Scientist: The site's most distinctive residue is a loop methionine, which several binder side chains lean against. The target is a bacterial spore germination immunoglobulin-like domain-containing protein from unclassified Candidatus Peregrinibacteria.

The target sequence is: MSLRTALLLSSTLIITACAAAPARQPTDHPNIRVHAPTANAPVSSPLTVTGEARGTWYFEASFPVKLLDAEGQIIASAPAQAQGEWMTEEFVPFSATLTFGARDQDATLVLEKDNPSGLPEHAAQVTIPVSLAP

The starting minibinder, 63 residues long, is: MKIEIEGNHIIIRLNEKTRKYVARIKLKDGKWQIWLSDGRVVTVNFDTVEDVIEFAIEELKKQ

Structure prediction before any mutation:
Amino acid sequence: MSLRTALLLSSTLIITACAAAPARQPTDHPNIRVHAPTANAPVSSPLTVTGEARGTWYFEASFPVKLLDAEGQIIASAPAQAQGEWMTEEFVPFSATLTFGARDQDATLVLEKDNPSGLPEHAAQVTIPVSLAP
Amino acid sequence: MKIEIEGNHIIIRLNEKTRKYVARIKLKDGKWQIWLSDGRVVTVNFDTVEDVIEFAIEELKKQ
Repeated sequence: MSLRTALLLSSTLIITACAAAPARQPTDHPNIRVHAPTANAPVSSPLTVTGEARGTWYFEASFPVKLLDAEGQIIASAPAQAQGEWMTEEFVPFSATLTFGARDQDATLVLEKDNPSGLPEHAAQVTIPVSLAP
Repeated sequence: MKIEIEGNHIIIRLNEKTRKYVARIKLKDGKWQIWLSDGRVVTVNFDTVEDVIEFAIEELKKQ
């Protein structure tokens, strides 16, 4: 009496595709350095934004700075102004001041490369998460 | 179209109602440097300022 139990070894190949996390907005770029505010800093109005950027980040001495809520709506915006001759590939200091109504929420500070042409291939930005405090 | 001089810069604005078509031109190290509103910086080596201006205008029209 020979019992042949045929075990079908089904090799289930589990391909774990690591779904890439949604692309985060860049927090770093070789052409701009943000000194203040630091990431996740508590901030309130008026908010002073400081750093340095290569002249190619500006056009005509400025670039846009925006503060966005979690839905991507603009809370505040102001130009960052170059504090020196901007037509250089070297780093130039900048300052911006954003004024907004008191609130207690998370937000994103966006420093956009100025792009008056509007061509998407010339767009760039860096983002800094912040915590708005009354 | 407006062409003006501001300090040592030549400024070309194809349409004064927008910042979209602007070139800023300066002389650097014996060569003309053109900073375009589309973010390009182009160094050119033309013999005359008239040729530099014409080149900048044509680059702005390509946008």

Colleague: That methionine is the target's Met87, met by the binder's His9, Arg24, Lys26 and Trp35. Nearby, the target offers aromatic Phe59 and Trp86 and acidic Glu60, Glu85 and Asp114. All the structures and binding changes here are computed, and none is confirmed by measurement.

Scientist: What's the swap R24N likely to do to binding?

Colleague: Likely enhance it. Arg24, on the binder's third strand, forms a salt bridge with the target's Glu60 and rests against Met87. Asn24 gives up the bridge, keeps Met87 and adds Trp86. A compact, neutral amide may sit more comfortably beside those greasy side chains. This variant becomes the current lead.

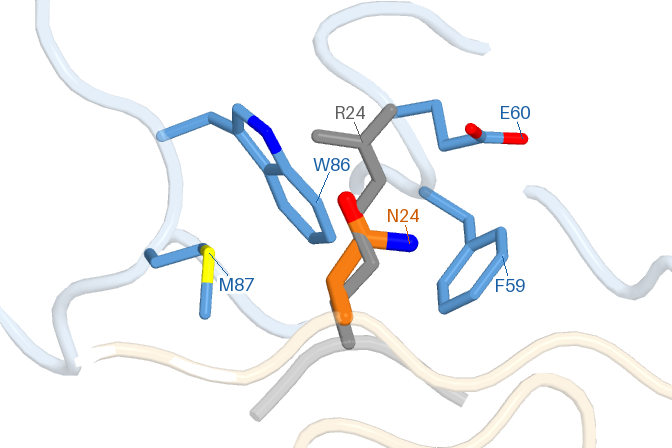
R24N is shown with the old side chain in gray, the new one in orange, and target Phe59, Glu60, Trp86 and Met87 in blue. The close-ups each come from a single predicted structure, whose polar contacts are dashed; only those that persist from model to model count as bonds in the text.

Scientist: Does adding H9K outperform the current lead?

Colleague: No, it's predicted to underperform badly. In the lead, His9 on the second strand hydrogen-bonds to the target's Glu85 and touches Met87. Lysine could in principle pair with that glutamate, but the variant has no reliable placement on the target, so the cause is unclear.

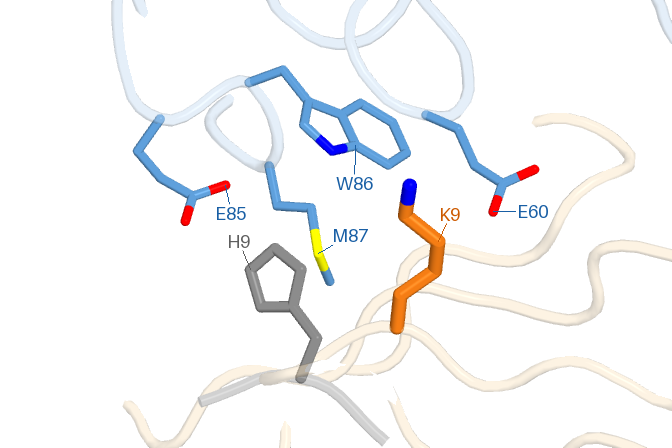
H9K is laid onto the earlier design's pose, near target Glu85, Trp86 and Met87.

Scientist: After I11V+N24W, does the binder hold on more or less avidly?

Colleague: Much less avidly, the prediction suggests. Trp24 extends the contacts of Asn24 to the target's Phe59 and Glu60. However, the binder's His9 loses its hydrogen bond to Glu85, and Val11 loses the faint touch Ile11 has on Glu60. Neither swap can be blamed separately.

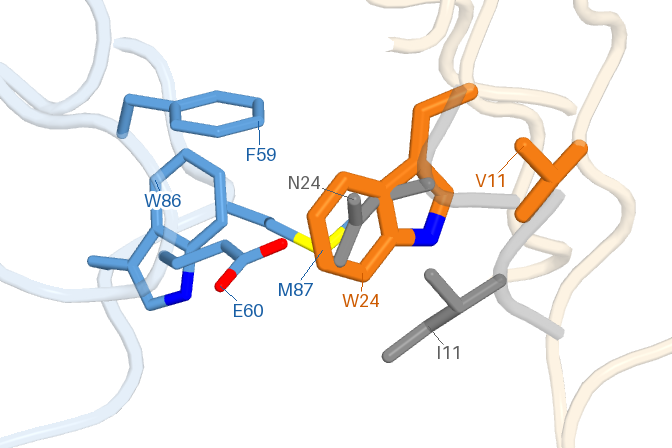
I11V+N24W is shown with target Phe59, Glu60, Trp86 and Met87.

Scientist: Is N24W+V42I harmful or helpful to the complex?

Colleague: Very harmful, as modelled, and no dependable arrangement emerges. The binder's Asn24 lies against target Trp86 and Met87, while its Val42, on the fifth strand, has no lasting target contact. The contacts don't say which enlargement matters.

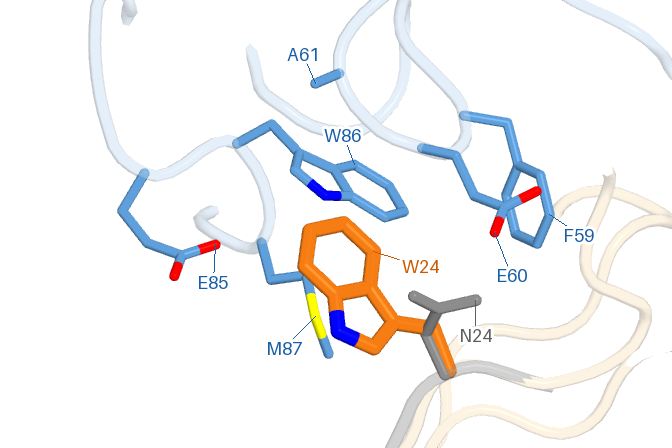
N24W is laid onto the earlier design's pose, near target Phe59, Glu60, Trp86 and Met87.

Scientist: Is I25V+D38H an improvement over the current lead?

Colleague: No, it's predicted to be a big step backward, with uncertain docking. The binder's Ile25 only grazes the target's Met87, and its loop residue Asp38 makes a backbone hydrogen bond with His122. Histidine might reshape that loop, or valine might loosen the fold.

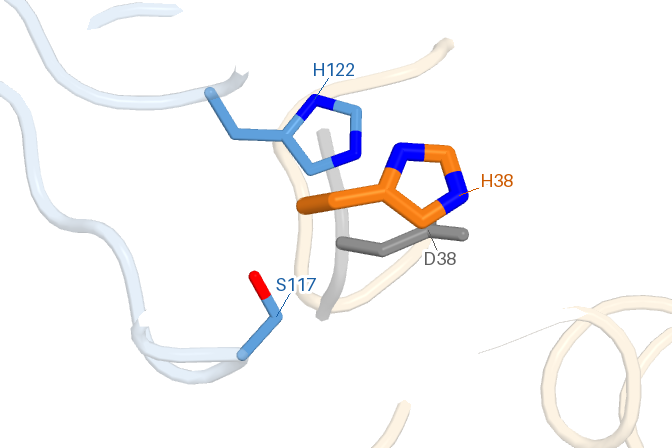
D38H is shown with target Ser117 and His122.

Scientist: What should N15D do to binding?

Colleague: Likely nothing. Neither asparagine nor aspartate at this binder loop position steadily touches the target, which may be why the added charge is tolerated. The lead stays, still carrying only R24N.

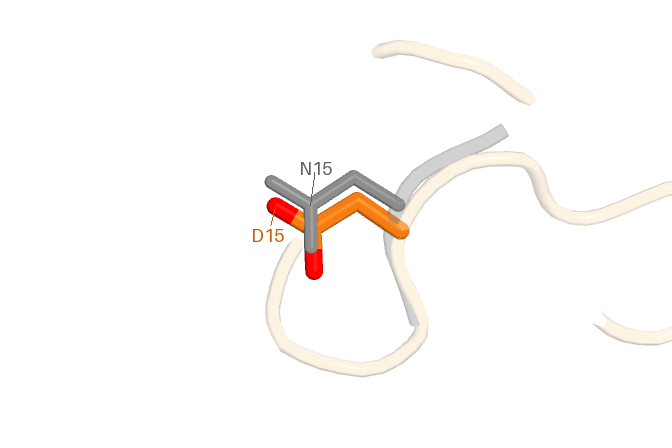
N15D is shown with no target residue close enough to draw.

Scientist: Is it correct that H9L+N24K outperforms the current lead?

Colleague: Incorrect; it's expected to underperform. Leu9 still touches the target's Met87, but its hydrocarbon side chain can't hydrogen-bond to Glu85. Lys24 trades the Trp86 contact for a salt bridge with Glu60, and the binder's Arg19 bridges to Glu60 too. Those charge pairs apparently don't make up for the losses.

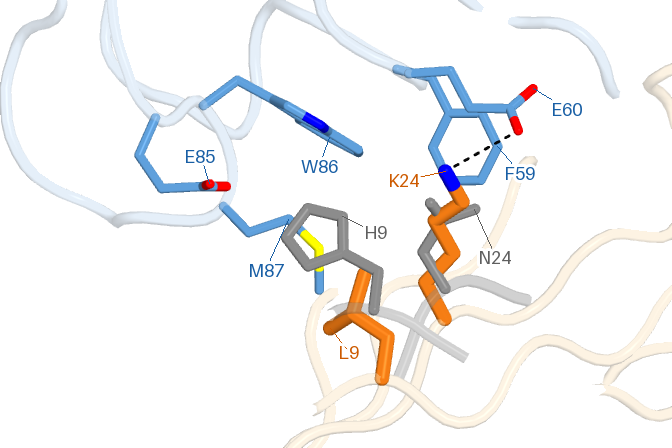
H9L+N24K is shown with target Glu60, Glu85, Trp86 and Met87.

Scientist: With S37L, is binding more or less avid?

Colleague: Far less avid, by prediction, and the binder finds no clear seat. Its loop residue Ser37 tucks against the target's Phe59 and Pro116 and makes a backbone-to-backbone hydrogen bond with Ser117. Leucine may be too bulky to let the two backbones meet.

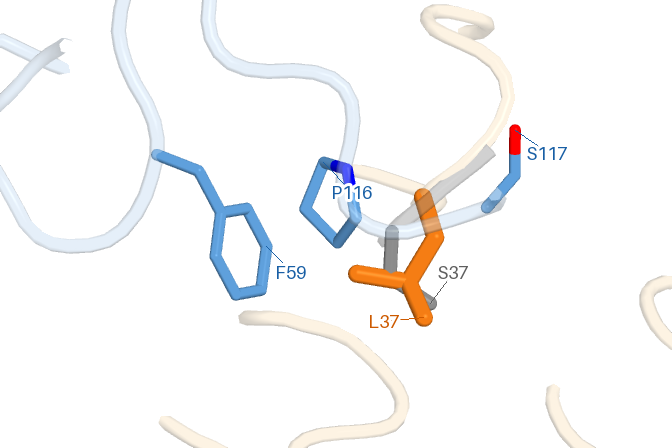
S37L is shown with target Phe59, Pro116 and Ser117.

Scientist: Does I25V+Q33L harm or help the complex?

Colleague: It's computed to do considerable harm, leaving the placement unresolved. The binder's Ile25 and Gln33, on neighboring strands, only brush the target's Met87, so direct contacts explain little. I25V appears in both this and an earlier poor variant, but with a second swap each time.

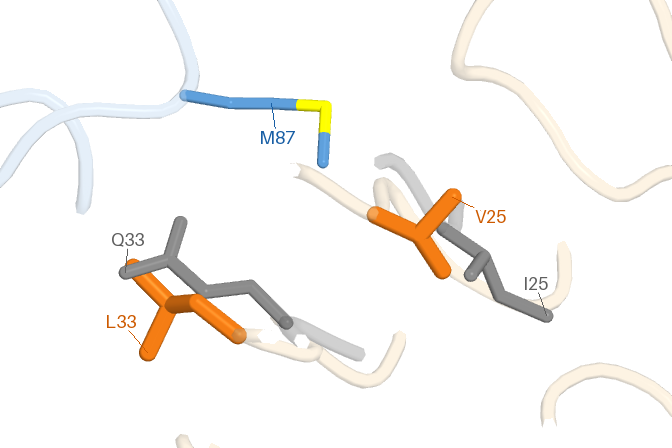
I25V+Q33L is laid onto the earlier design's pose, near target Met87.

Scientist: Is K20P an improvement on the current lead?

Colleague: No, a large predicted setback. The binder's Lys20 lies against the target's Ser117, whereas Pro20 merely skims Pro116. Asn24 gains a hydrogen bond to the target's Glu60, but that evidently isn't enough. Proline lacks lysine's reach and may also constrain the loop.

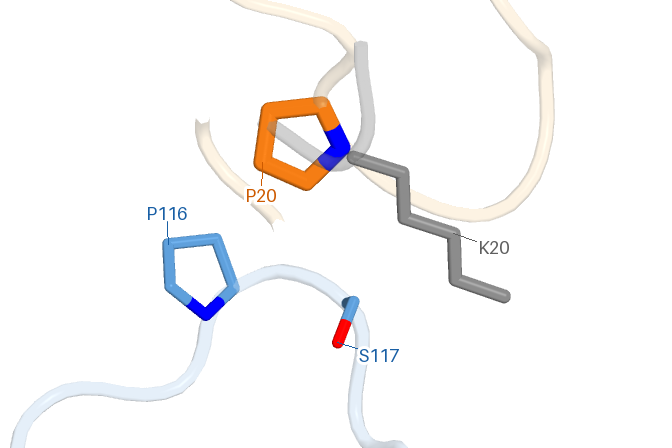
K20P is shown with target Pro116 and Ser117.

Scientist: What's N8H+N24M likely to do?

Colleague: Likely diminish binding sharply. Met24 keeps the target's Trp86 and Met87 and adds Phe59. But His8 loses the slight touch that Asn8, in a binder loop, has on Glu85, and His9 loses its hydrogen bond there. As with I11V+N24W, broader packing at position 24 coincides with losing Glu85.

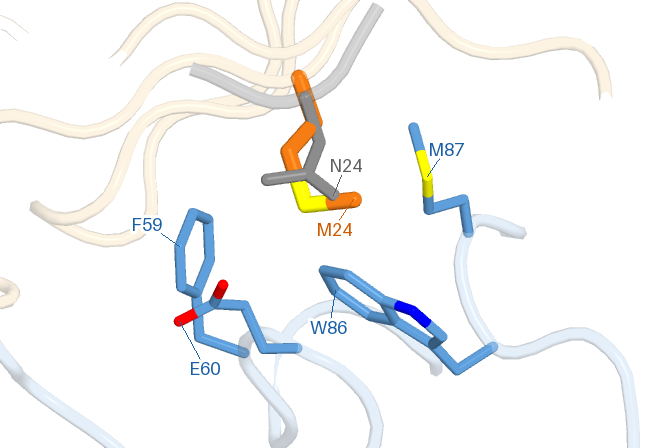
N24M is shown with target Phe59, Glu60, Trp86 and Met87.

Scientist: Would R19E+K26Y outperform the current lead?

Colleague: No, it's predicted to fall far short, with no trustworthy docking. The binder's Arg19 forms a salt bridge with the target's Asp114 and rests on Pro116, and glutamate would put like charges together. Tyrosine also replaces Lys26, which lies along Met87 and hydrogen-bonds to its backbone. Either swap could be responsible.

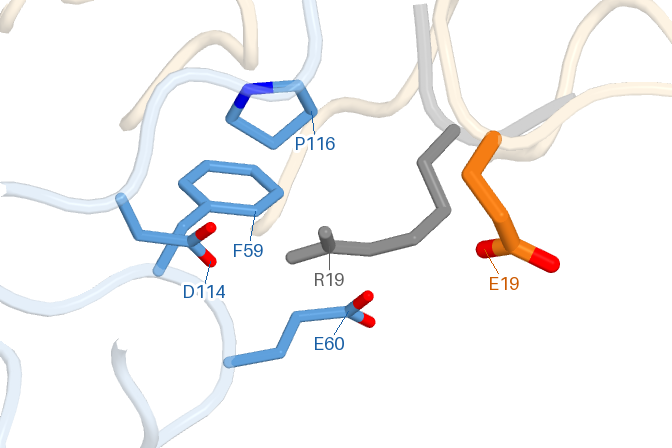
R19E is shown with target Phe59, Glu60, Asp114 and Pro116.

Scientist: After H9K+N24W, does the binder hold on more or less avidly?

Colleague: More avidly, according to the prediction. Lys9 replaces the histidine's hydrogen bond to the target's Glu85 with a salt bridge and still touches Met87. Trp24 keeps Trp86 and Met87, spreads over Phe59 and Glu60, and hydrogen-bonds to Glu60.

H9K alone fares badly, as does N24W with other partners, so the gain seems to depend on the combination. Perhaps flexible lysine can keep hold of Glu85 when the large indole settles in. This variant becomes the current lead.

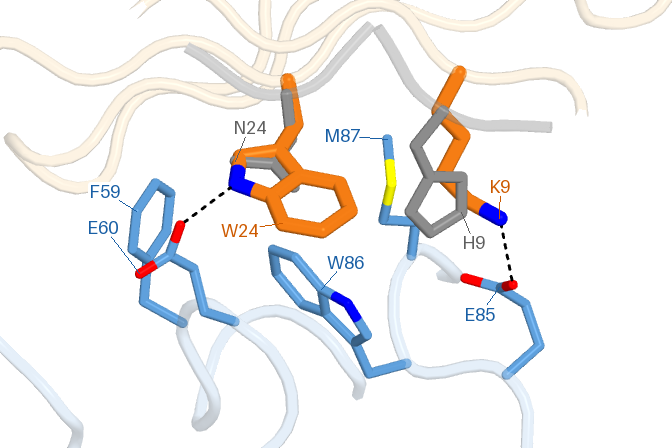
H9K+N24W is shown with target Phe59, Glu60, Glu85, Trp86 and Met87.

Scientist: Is I25M harmful or helpful on that background?

Colleague: Markedly harmful in the model, with no settled binding position. The binder's Ile25 hardly reaches the target's Met87. Since both valine-containing variants also fare poorly, isoleucine may support the strand that presents Trp24 and Lys26, though contacts alone can't show that.

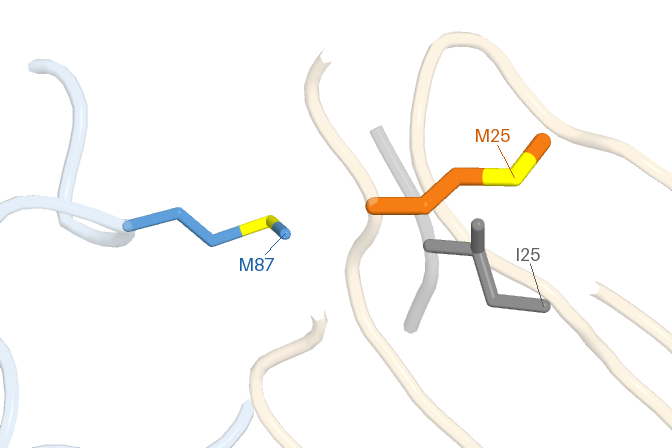
I25M is laid onto the earlier design's pose, near target Met87.

Scientist: Is R19P+R40K an improvement over the current lead?

Colleague: No, it's expected to be much weaker. Pro19 loses the arginine's salt bridge to the target's Asp114 and only grazes Pro116. Binder position 40, on the fifth strand, makes no steady contact with either side chain. Losing Arg19 is the likelier cause, although it isn't isolated.

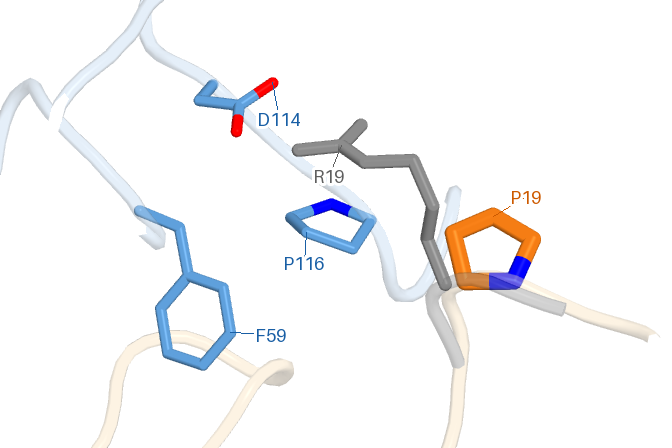
R19P is shown with target Phe59, Asp114 and Pro116.

Scientist: What's the likely effect of V22Y?

Colleague: Likely a steep drop in binding. Val22, on the binder's third strand, sits against the target's Phe59. Tyr22 keeps that contact and adds Glu60, so no lost contact explains the drop. The ring may crowd the patch where the binder's Trp24 already lies.

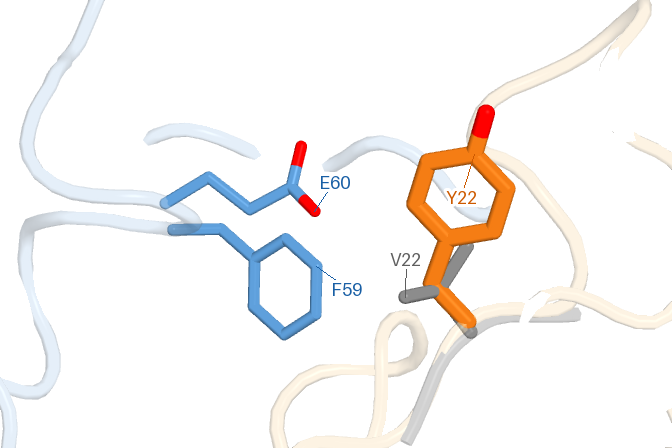
V22Y is shown with target Phe59 and Glu60.

Scientist: Is it fair to say K20F outperforms the current lead?

Colleague: No, it's computed to be far behind, and its placement is doubtful. The binder's Lys20 lies beside the target's small, polar Ser117, where a rigid, hydrophobic ring may be a poor substitute.

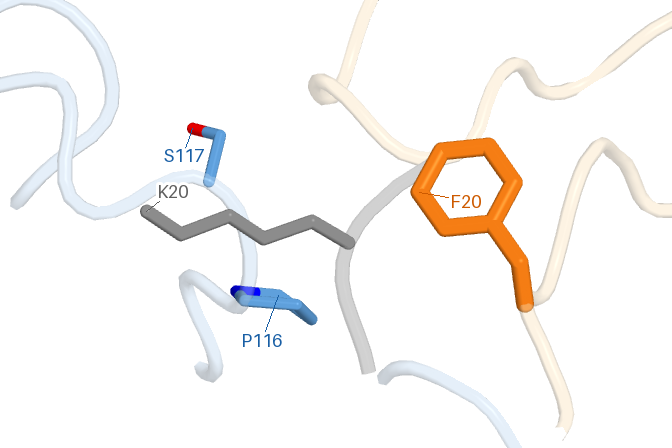
K20F is laid onto the earlier design's pose, near target Pro116 and Ser117.

Scientist: With W35R, is binding more or less avid?

Colleague: Much less avid, as predicted, with no convincing complex. Trp35, on the binder's fourth strand, nestles among the target's Gly55, Thr56, Trp86, Met87 and Thr88. Arginine probably can't reproduce that broad, flat fit, and it brings charge into largely uncharged surroundings.

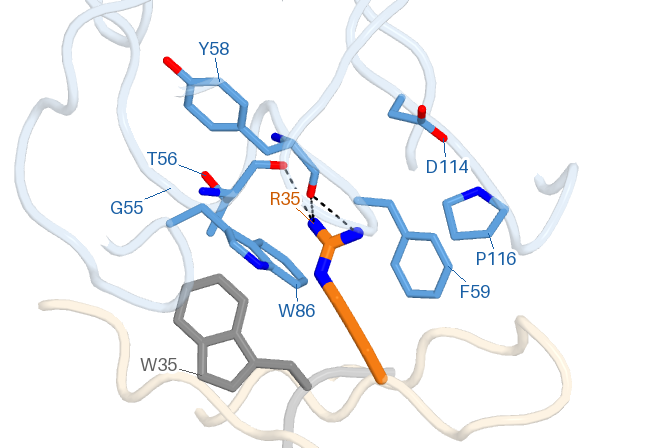
W35R is shown with target residues including Gly55, Thr56, Phe59 and Trp86.

Scientist: Does K20M harm or help the complex?

Colleague: The prediction is substantial harm, with the docking again uncertain. Methionine roughly matches the shape of the binder's Lys20 but lacks its charge. With proline and phenylalanine also faring poorly, charge or polarity may matter, though the lysine's contact with the target's Ser117 doesn't show why.

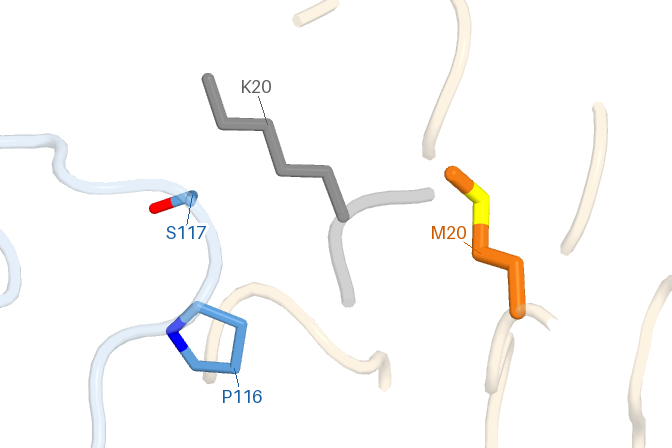
K20M is laid onto the earlier design's pose, near target Pro116 and Ser117.

Scientist: Which design comes out best overall?

Colleague: The H9K+N24W variant, which is H9K+R24W relative to the start. It's predicted to bind far better than the starting design, with a confidently modelled interface.

Its sequence is: MKIEIEGNKIIIRLNEKTRKYVAWIKLKDGKWQIWLSDGRVVTVNFDTVEDVIEFAIEELKKQ

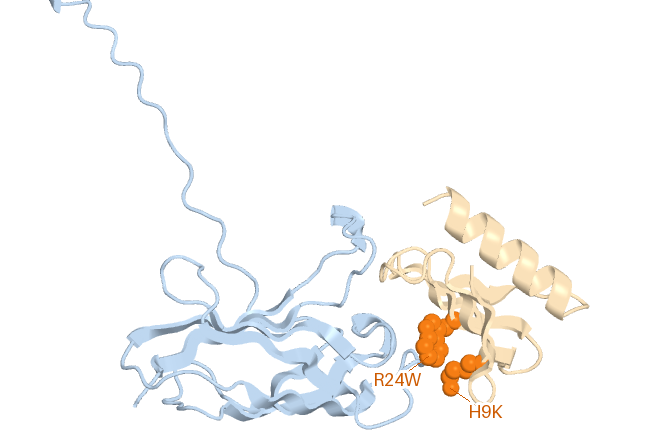
The final complex is shown with the target in pale blue, the binder in pale orange, and side chains that differ from the start as orange spheres.

Scientist: So what does this target want from a binder?

Colleague: The predictions favor broad aromatic packing around the target's Trp86 and Met87, ringed by positive charges. On the binder, that means Trp35, plus Trp24 when paired with Lys9. Lys9 bridges to the target's Glu85, Arg13 to Glu60 and Arg19 to Asp114, while Lys26 hydrogen-bonds to the Met87 backbone.

They also favor small binder side chains near the target's Phe59, namely Val22 and Ser37, with the backbones of Ser37 and Asp38 meeting the target's Ser117 and His122. Binder Lys20 and Ile25 are worth keeping despite their modest contacts.

On the binder, the predictions argue against bulk at 22 or 37, arginine at 35, nonpolar residues at 20, and probably losing the positive charge at 19. Positions 9 and 24 are best judged together, since extra packing never comes out ahead here when the link to the target's Glu85 is lost.